# Substitutions in a nanobody against Aghbyvirus DNA ligase

The starting design was a 124-residue nanobody directed at Aghbyvirus DNA ligase, of which the target chain may be a single domain.

Target: MSKEWTENKGRQRSPVAKGTLIDVKVAIARHKGELIYAERYGDEAGKDVTDWNVTGNIGDVVAWRLHEPALADG

Starting nanobody: QVQLVESVGGLVQPGDSLRLSCAASGPSSIIRNMAWFRQVPGKEREFVSHINTRGKTQYADSVEGRFTISRDSAKRTVYLQMNTLAPEDTAAYYCAAEYKLRGGTSSGRITFSWGQGTLVTVSS

Backbone model:
Amino acid sequence: MSKEWTENKGRQRSPVAKGTLIDVKVAIARHKGELIYAERYGDEAGKDVTDWNVTGNIGDVVAWRLHEPALADG
Amino acid sequence: QVQLVESVGGLVQPGDSLRLSCAASGPSSIIRNMAWFRQVPGKEREFVSHINTRGKTQYADSVEGRFTISRDSAKRTVYLQMNTLAPEDTAAYYCAAEYKLRGGTSSGRITFSWGQGTLVTVSS
């Protein structure tokens, strides 16, 4: 079961309080000119995710949601 | 730094299969995303496949249906099963892993540690 994602089109500051556990979609690679995104789970805002700018490059965080533990514990 | 050690590649014929593995070692760390890339000399390194900590995968369209990425989190190892190999798959294959140190601060931008690369040659 997936929670809805909140899109991030670019921010100078975090959309959530420091220490908040979140899931993110992050650009990890480029293929044929298009960014490839991967999901990371349970990142700590302000520590694991500190740059909310979206520049069209690897490392862009383009979506987030509050973290909930995986049902299958994995 | 986390170090990545890739298995030996090989020379194979079109239609053959080959499995690559790559194990992460080094200081206490949490391995996040793991991936395979490949590079033909004189060209840019290109994305092949990725797998995240919950086992979600993505593939380059040129390999989807033929290659399968998997991981064993307990062994800190990623695998690439390459089936139906063709001459255009000839390349140096690199494993990559994103990690964070236990108790350390991650950067706000994703970076990978990279293996040394292993050559896969598919004869034409």

Residues are numbered sequentially along each chain. All structures and binding effects here were a model's estimates, presumably reasonable but never measured.

The nanobody lay across the target's strands and adjoining loops. Its framework Phe37 and Phe47 rested on target Ala29, while CDR2 met target Glu39 and Tyr41. CDR1 and CDR3 supplied salt bridges, and CDR3 also covered target Val26, Ile28 and Gly59. Each mutant was made from the best design so far, called the parent sequence.

## Mutant 1

In p.Arg54Ser/p.Ser106Ala/p.Ser107Gly, the outgoing CDR2 arginine had packed on target Tyr41, near target Arg65, and the CDR3 serines had grazed target Lys47 and Thr50. With these substitutions, the binder was predicted to bind far less avidly. Ser54 still touched the tyrosine, but the other two positions lost contact. A serine probably covered the ring less well, although no substitution could be blamed individually.

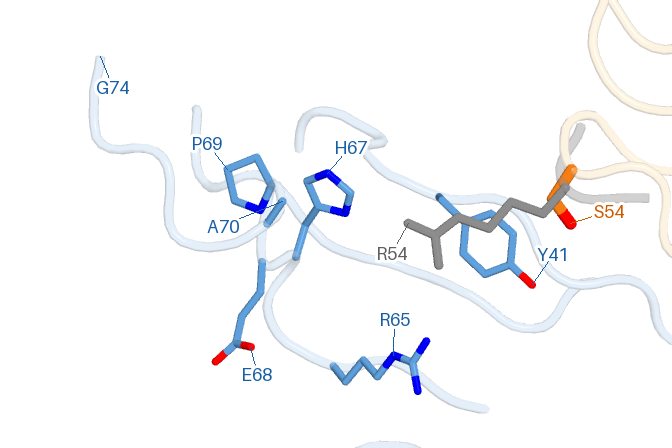
The p.Arg54Ser site near target Tyr41 and Arg65, with the old side chain gray, the new one orange and target residues blue. Only one of the repeated predictions is pictured each time, with dashes for its possible hydrogen bonds; the text goes by what most predictions agree on, which may be fewer bonds.

## Mutant 2

Next came p.Arg32Tyr/p.Asn33His/p.Arg109Met. In CDR1, Arg32 had packed on target Arg40 and paired with target Asp43, while Asn33 barely reached the neighboring strand. Arg109 in CDR3 had paired with target Asp51 and Asp60. Predicted affinity stood about level with that of the parent sequence, which was retained. Tyr32 stayed on target Arg40, His33 packed along target Ala38 to Arg40, and Met109 found no steady partner. New packing may have offset the lost salt bridges.

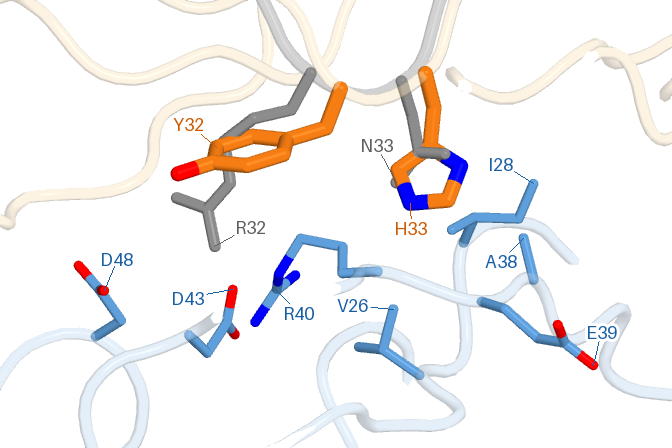
The p.Arg32Tyr/p.Asn33His sites with target Ala38, Glu39, Arg40 and Asp43.

## Mutant 3

The substitutions p.Gly103Leu/p.Arg109Tyr/p.Ile110Asp all fell in CDR3. Gly103 had been free, Arg109 had held its two target aspartates, and Ile110 had rested on target Val26 and Gly59. This mutant gave a large loss in predicted affinity. Leu103 and Tyr109 only brushed the target, and Asp110 made no lasting contact. A carboxylate plausibly suited this nonpolar patch poorly, and little replaced the salt bridges.

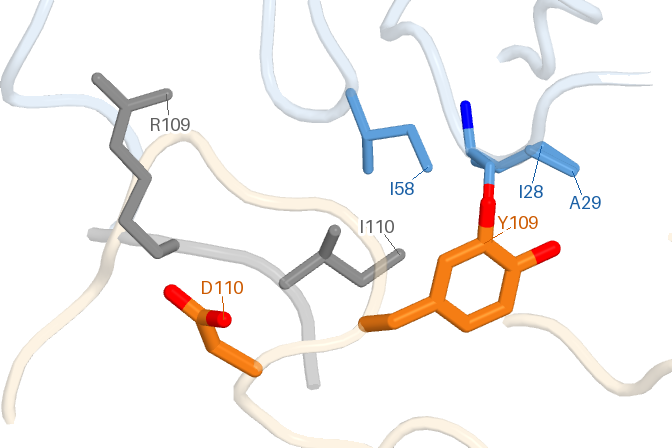
The p.Arg109Tyr/p.Ile110Asp sites near target Ile28, Ala29 and Ile58, with the old binder overlaid on the new pose.

## Mutant 4

The single substitution p.Gly108Asn replaced a CDR3 glycine that had scarcely touched target Thr50. Versus the parent sequence, this mutant was predicted to be the stronger binder, and it became the new parent. Asn108 formed a main-chain hydrogen bond with target Asp48, bonded to the backbone of target Thr50, Asp51 and Gly59, and packed on target Val49 and Val61. Its small amide, both donor and acceptor, apparently fitted these loops well. Elsewhere, binder Arg54 gained a salt bridge to target Asp73.

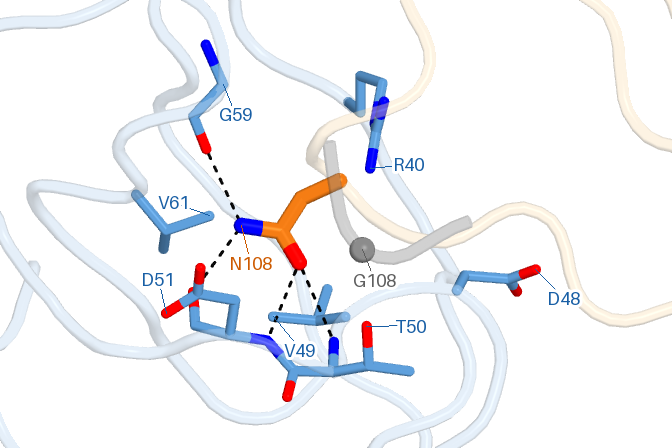
The p.Gly108Asn site among target Asp48, Val49, Thr50, Asp51, Gly59 and Val61.

## Mutant 5

Before p.Arg32Gly/p.Gly103Val/p.Ser106Ala, Arg32 had paired with target Asp43 and Asp48, Gly103 had skimmed target Lys47, and Ser106 had hydrogen-bonded to target Lys47 and Asp48. The binder carrying these substitutions was expected to underperform the parent sequence in binding. Gly32 and Val103 held nothing steadily, Ala106 made a backbone bond to target Thr50, and binder Glu98 lost its salt bridge to target Arg40. The thinner polar network was a likely cause.

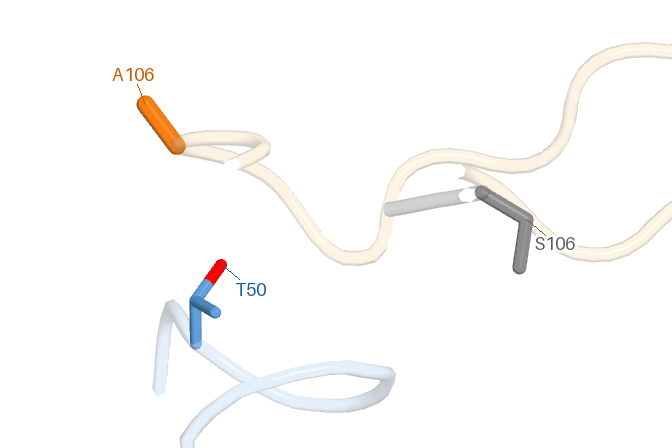
The p.Ser106Ala site beside target Thr50, with the old binder overlaid on the new pose.

## Mutant 6

In p.Arg109Lys, lysine replaced an arginine that had paired with target Asp51 and Asp60 and bonded to the backbone of target Asn53 and Ile58. Our calculations indicated that the substitution disfavored complex formation. Lys109 merely brushed target Ile58 and Gly59. In this pose, charge alone seemed insufficient, perhaps because a guanidinium can engage more partners at once than an amine.

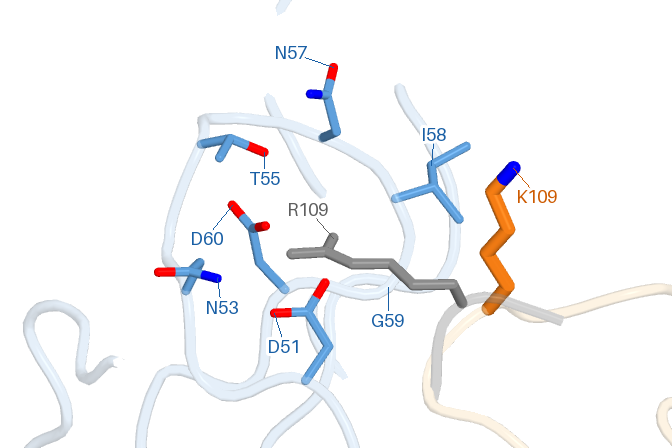
The p.Arg109Lys site with target Asp51, Asn53, Ile58, Gly59 and Asp60.

## Mutant 7

The combination p.Arg32His/p.Arg54Gln/p.Gly104Glu replaced both the arginine paired with target Asp43 and Asp48 and the one paired with target Asp73, plus a CDR3 glycine that had grazed target Lys47. With these substitutions, the modelled binder bound far less avidly. His32 and Glu104 had no stable contacts, Gln54 kept only its packing on target Tyr41, and binder Asn52 lost its bond to that tyrosine. Shedding positive charge opposite acidic residues probably contributed.

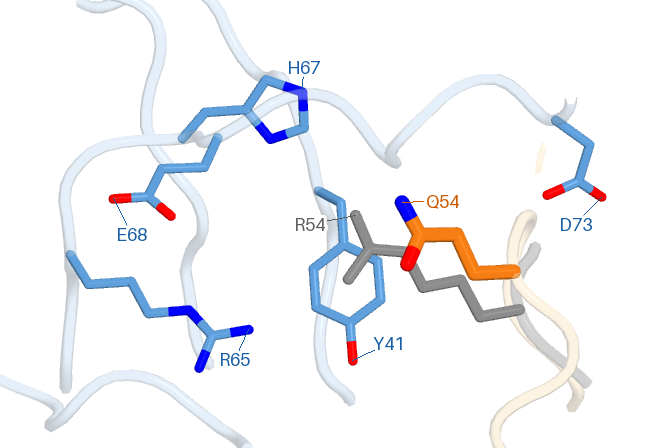
The p.Arg54Gln site with target Tyr41, Arg65, Glu68 and Asp73.

## Mutant 8

Here p.Arg54Gln was tested alone, removing the arginine that had lain on target Tyr41 and reached target Asp73. Computed affinity stood far below that of the parent sequence. Gln54 retained the packing but lost the salt bridge, so this substitution by itself sufficed for a large predicted loss. Since mutant 1 had fared badly before that bridge appeared, arginine's long, flat cation may also have suited the aromatic ring itself.

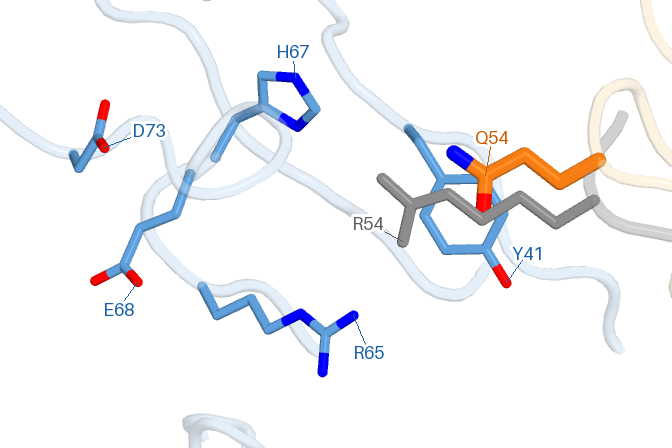
The lone p.Arg54Gln substitution near target Tyr41, Arg65 and Asp73.

## Mutant 9

The substitution p.Gly104Ser added a side chain where CDR3 had only skimmed target Lys47. It gave a loss in predicted affinity. Ser104 made no steady contact, and binder Ser106 lost its hydrogen bond to target Asp48. The loop may have needed glycine's backbone freedom, which would also fit the glutamate in mutant 7.

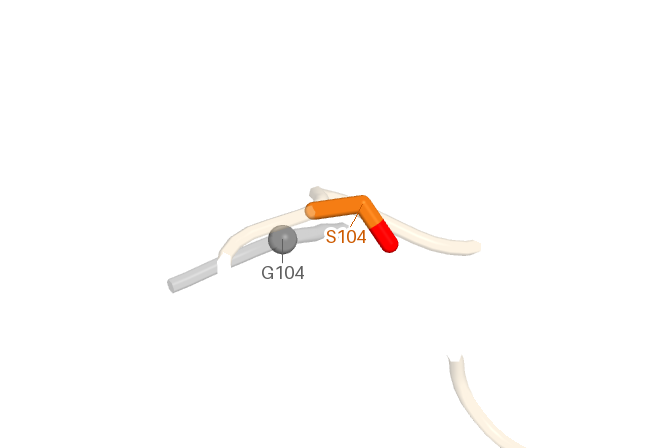
The p.Gly104Ser site, with no target residue close enough to be drawn.

## Mutant 10

Before p.Asn33Asp/p.Arg54Lys/p.Arg109Ile, Asn33 had lightly touched target Ile28 and Ala38 to Arg40, Arg54 had engaged target Tyr41 and Asp73, and Arg109 had paired with target Asp51 and Asp60. Versus the parent sequence, the mutant was predicted to be the weaker binder. Asp33 grazed target Ala38, Lys54 kept the tyrosine but missed the aspartate, and Ile109 disengaged. Binder Ser106 also lost its hydrogen bonds, so the cost was probably shared.

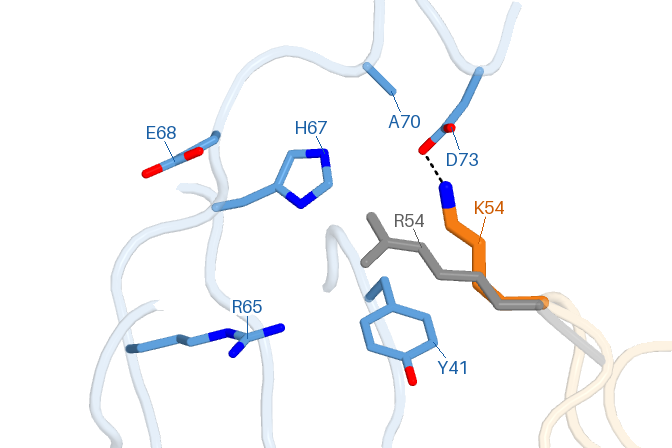
The p.Arg54Lys site with target Tyr41, Arg65, Glu68 and Asp73.

## Mutant 11

In p.Asn108His, a ring replaced the amide that had bonded to the backbone of target Thr50, Asp51 and Gly59. The binder carrying it was computed to underperform the parent sequence in binding. His108 barely reached target Lys47 and Asp48, and binder Arg54 and Ser106 lost polar contacts too. Imidazole was presumably too bulky or wrongly shaped to reproduce asparagine's bonds.

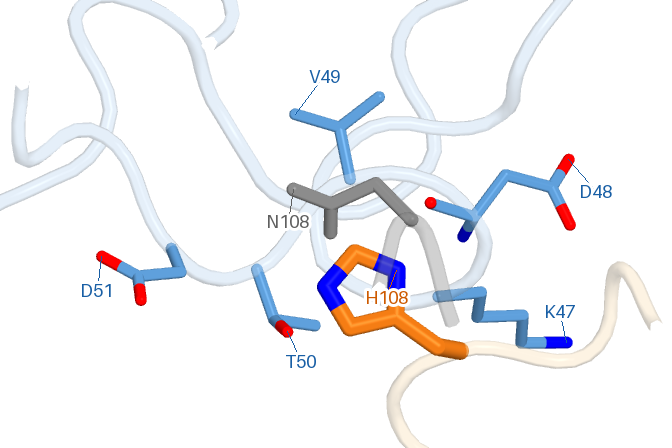
The p.Asn108His site beside target Lys47 to Asp51, with the old binder overlaid on the new pose.

## Mutant 12

The set p.Asn52Thr/p.Gln58Asn/p.Ile110Pro spanned CDR2 and CDR3. Asn52 had hydrogen-bonded to target Glu39 and Tyr41, Gln58 had bonded to the backbone of target Tyr37, and Ile110 no longer had a steady contact. Our calculations indicated that the set favored complex formation, and all three substitutions entered the parent sequence.

Thr52 kept the bond to target Tyr41 while packing on it and on target Glu39. Asn58 made only light contact, and Pro110 settled on target Ile28 and Ile58. Binder Asn33 and Asn108 gained hydrogen bonds as well. Closer nonpolar packing and a stiffer CDR3 were plausible reasons, but no substitution was tested separately.

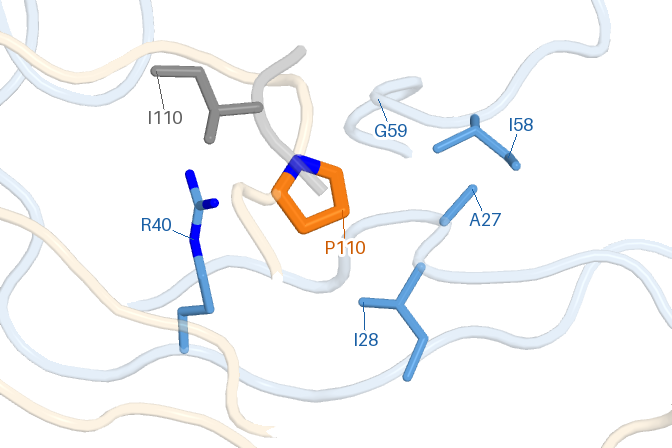
The p.Ile110Pro site with target Ile28, Ile58 and Gly59, with the old binder overlaid on the new pose.

## Mutant 13

The substitution p.Arg32Lys kept the charge of a residue that had packed on target Arg40 and paired with target Asp43 and Asp48. With it, the binder was expected to bind less avidly. Lys32 made only a hydrogen bond to the backbone of target Tyr41. A flat group lying against target Arg40 may have mattered more than charge, consistent with the tyrosine tolerated, among other substitutions, in mutant 2.

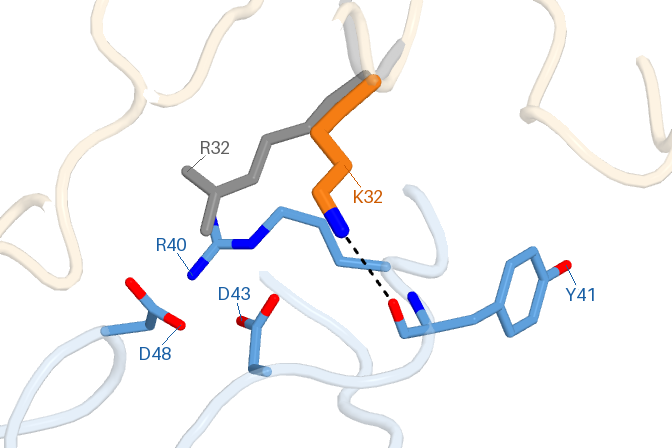
The p.Arg32Lys site with target Arg40, Tyr41, Asp43 and Asp48.

## Mutant 14

In p.Glu98Lys, the charge was reversed on a CDR3 residue that had formed a salt bridge with target Arg40. Predicted affinity stood far below that of the parent sequence. The complex could not be modelled reliably, so no new contacts could be assigned. Repulsion between the lysine and target Arg40 was a reasonable guess.

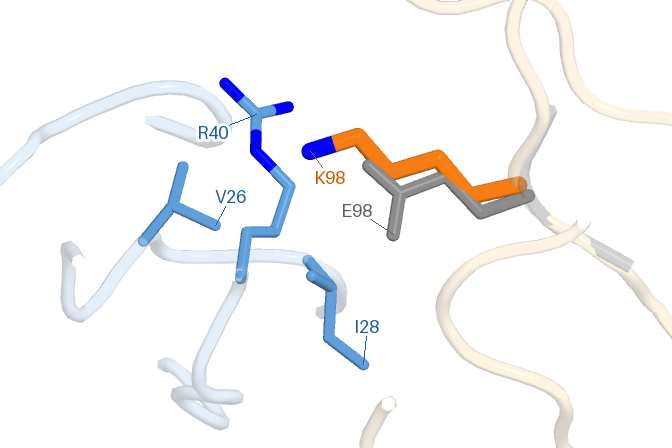
The p.Glu98Lys site near target Val26, Ile28 and Arg40, with the mutant overlaid on the earlier pose.

## Mutant 15

The substitution p.Arg109Lys was revisited in the current parent sequence, where Arg109 only packed on target Ile58. It gave approximate parity in predicted affinity and was not carried forward. Lys109 made the same contact. Unlike in mutant 6, there were no salt bridges to lose, and either aliphatic stem apparently served.

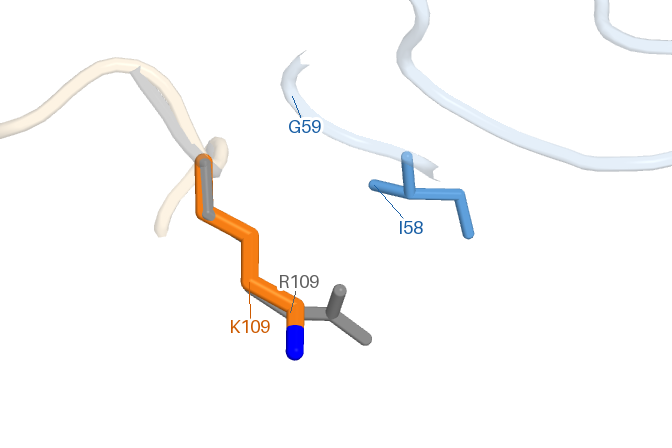
The p.Arg109Lys site beside target Ile58 and Gly59.

## Mutant 16

Before p.Thr52His/p.Arg54Lys/p.Ser106Thr, Thr52 had rested on target Glu39 and Tyr41, Arg54 had engaged target Tyr41, Glu68 and Asp73, and Ser106 had bonded to target Asp48. Versus the parent sequence, this mutant was predicted to be much the weaker binder. No trustworthy pose emerged, so contacts could not explain the result. Crowding around target Tyr41 and the loss of arginine were both possible causes.

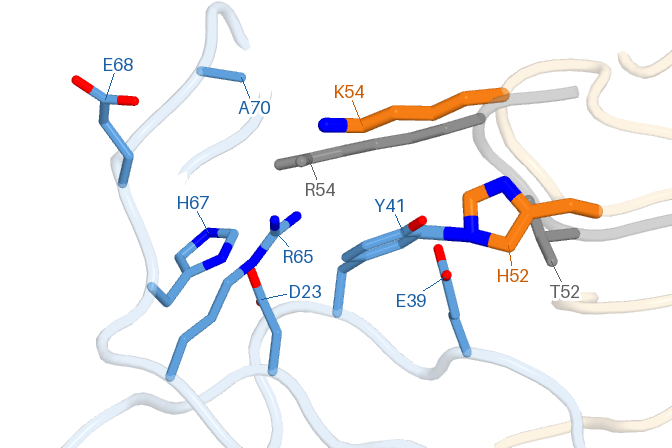
The p.Thr52His/p.Arg54Lys sites with target Glu39, Tyr41, Glu68 and Arg65.

## The final design

The best design was mutant 12, carrying p.Asn52Thr/p.Gln58Asn/p.Gly108Asn/p.Ile110Pro. Its interface was modelled with confidence, and it was predicted to bind far better than the starting design.

Final nanobody: QVQLVESVGGLVQPGDSLRLSCAASGPSSIIRNMAWFRQVPGKEREFVSHITTRGKTNYADSVEGRFTISRDSAKRTVYLQMNTLAPEDTAAYYCAAEYKLRGGTSSNRPTFSWGQGTLVTVSS

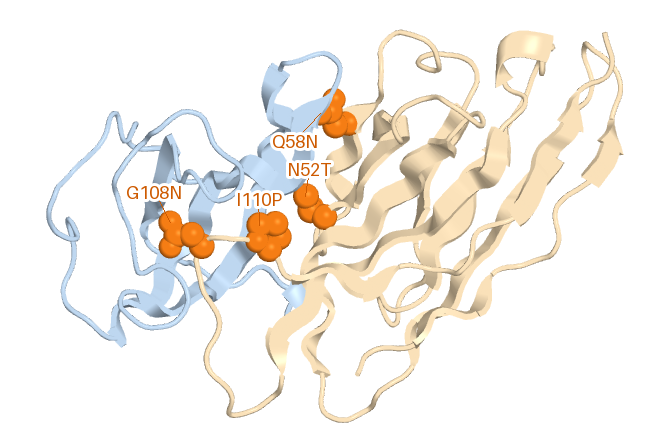
The final complex, with the target pale blue, the binder pale orange and side chains differing from the start as orange spheres.

## What the predictions favored

Three polar sites carried much of the modelled interface. The target loops around Asp48 to Asp51 and Gly59 favored a small amide at binder position 108, with Gly104 and Ser106 preserved nearby. Target Tyr41 and Asp73 favored arginine at binder position 54. The patch of target Arg40, Asp43 and Asp48 favored binder Glu98 and Arg32.

Between these sites, the predictions favored compact packing from binder Thr52 and Pro110, though only as a set with Asn58. Binder Phe37, Phe47, His50 and Phe112 covered the target's strands but were never varied. The needs of binder position 109 depended on the pose.

The predictions disfavored a positive charge at binder position 98, histidine at 108, any tested replacement of Arg54 or Gly104 and, less certainly, an acid at 110. Lysine was a poor substitute wherever arginine held several target partners at once.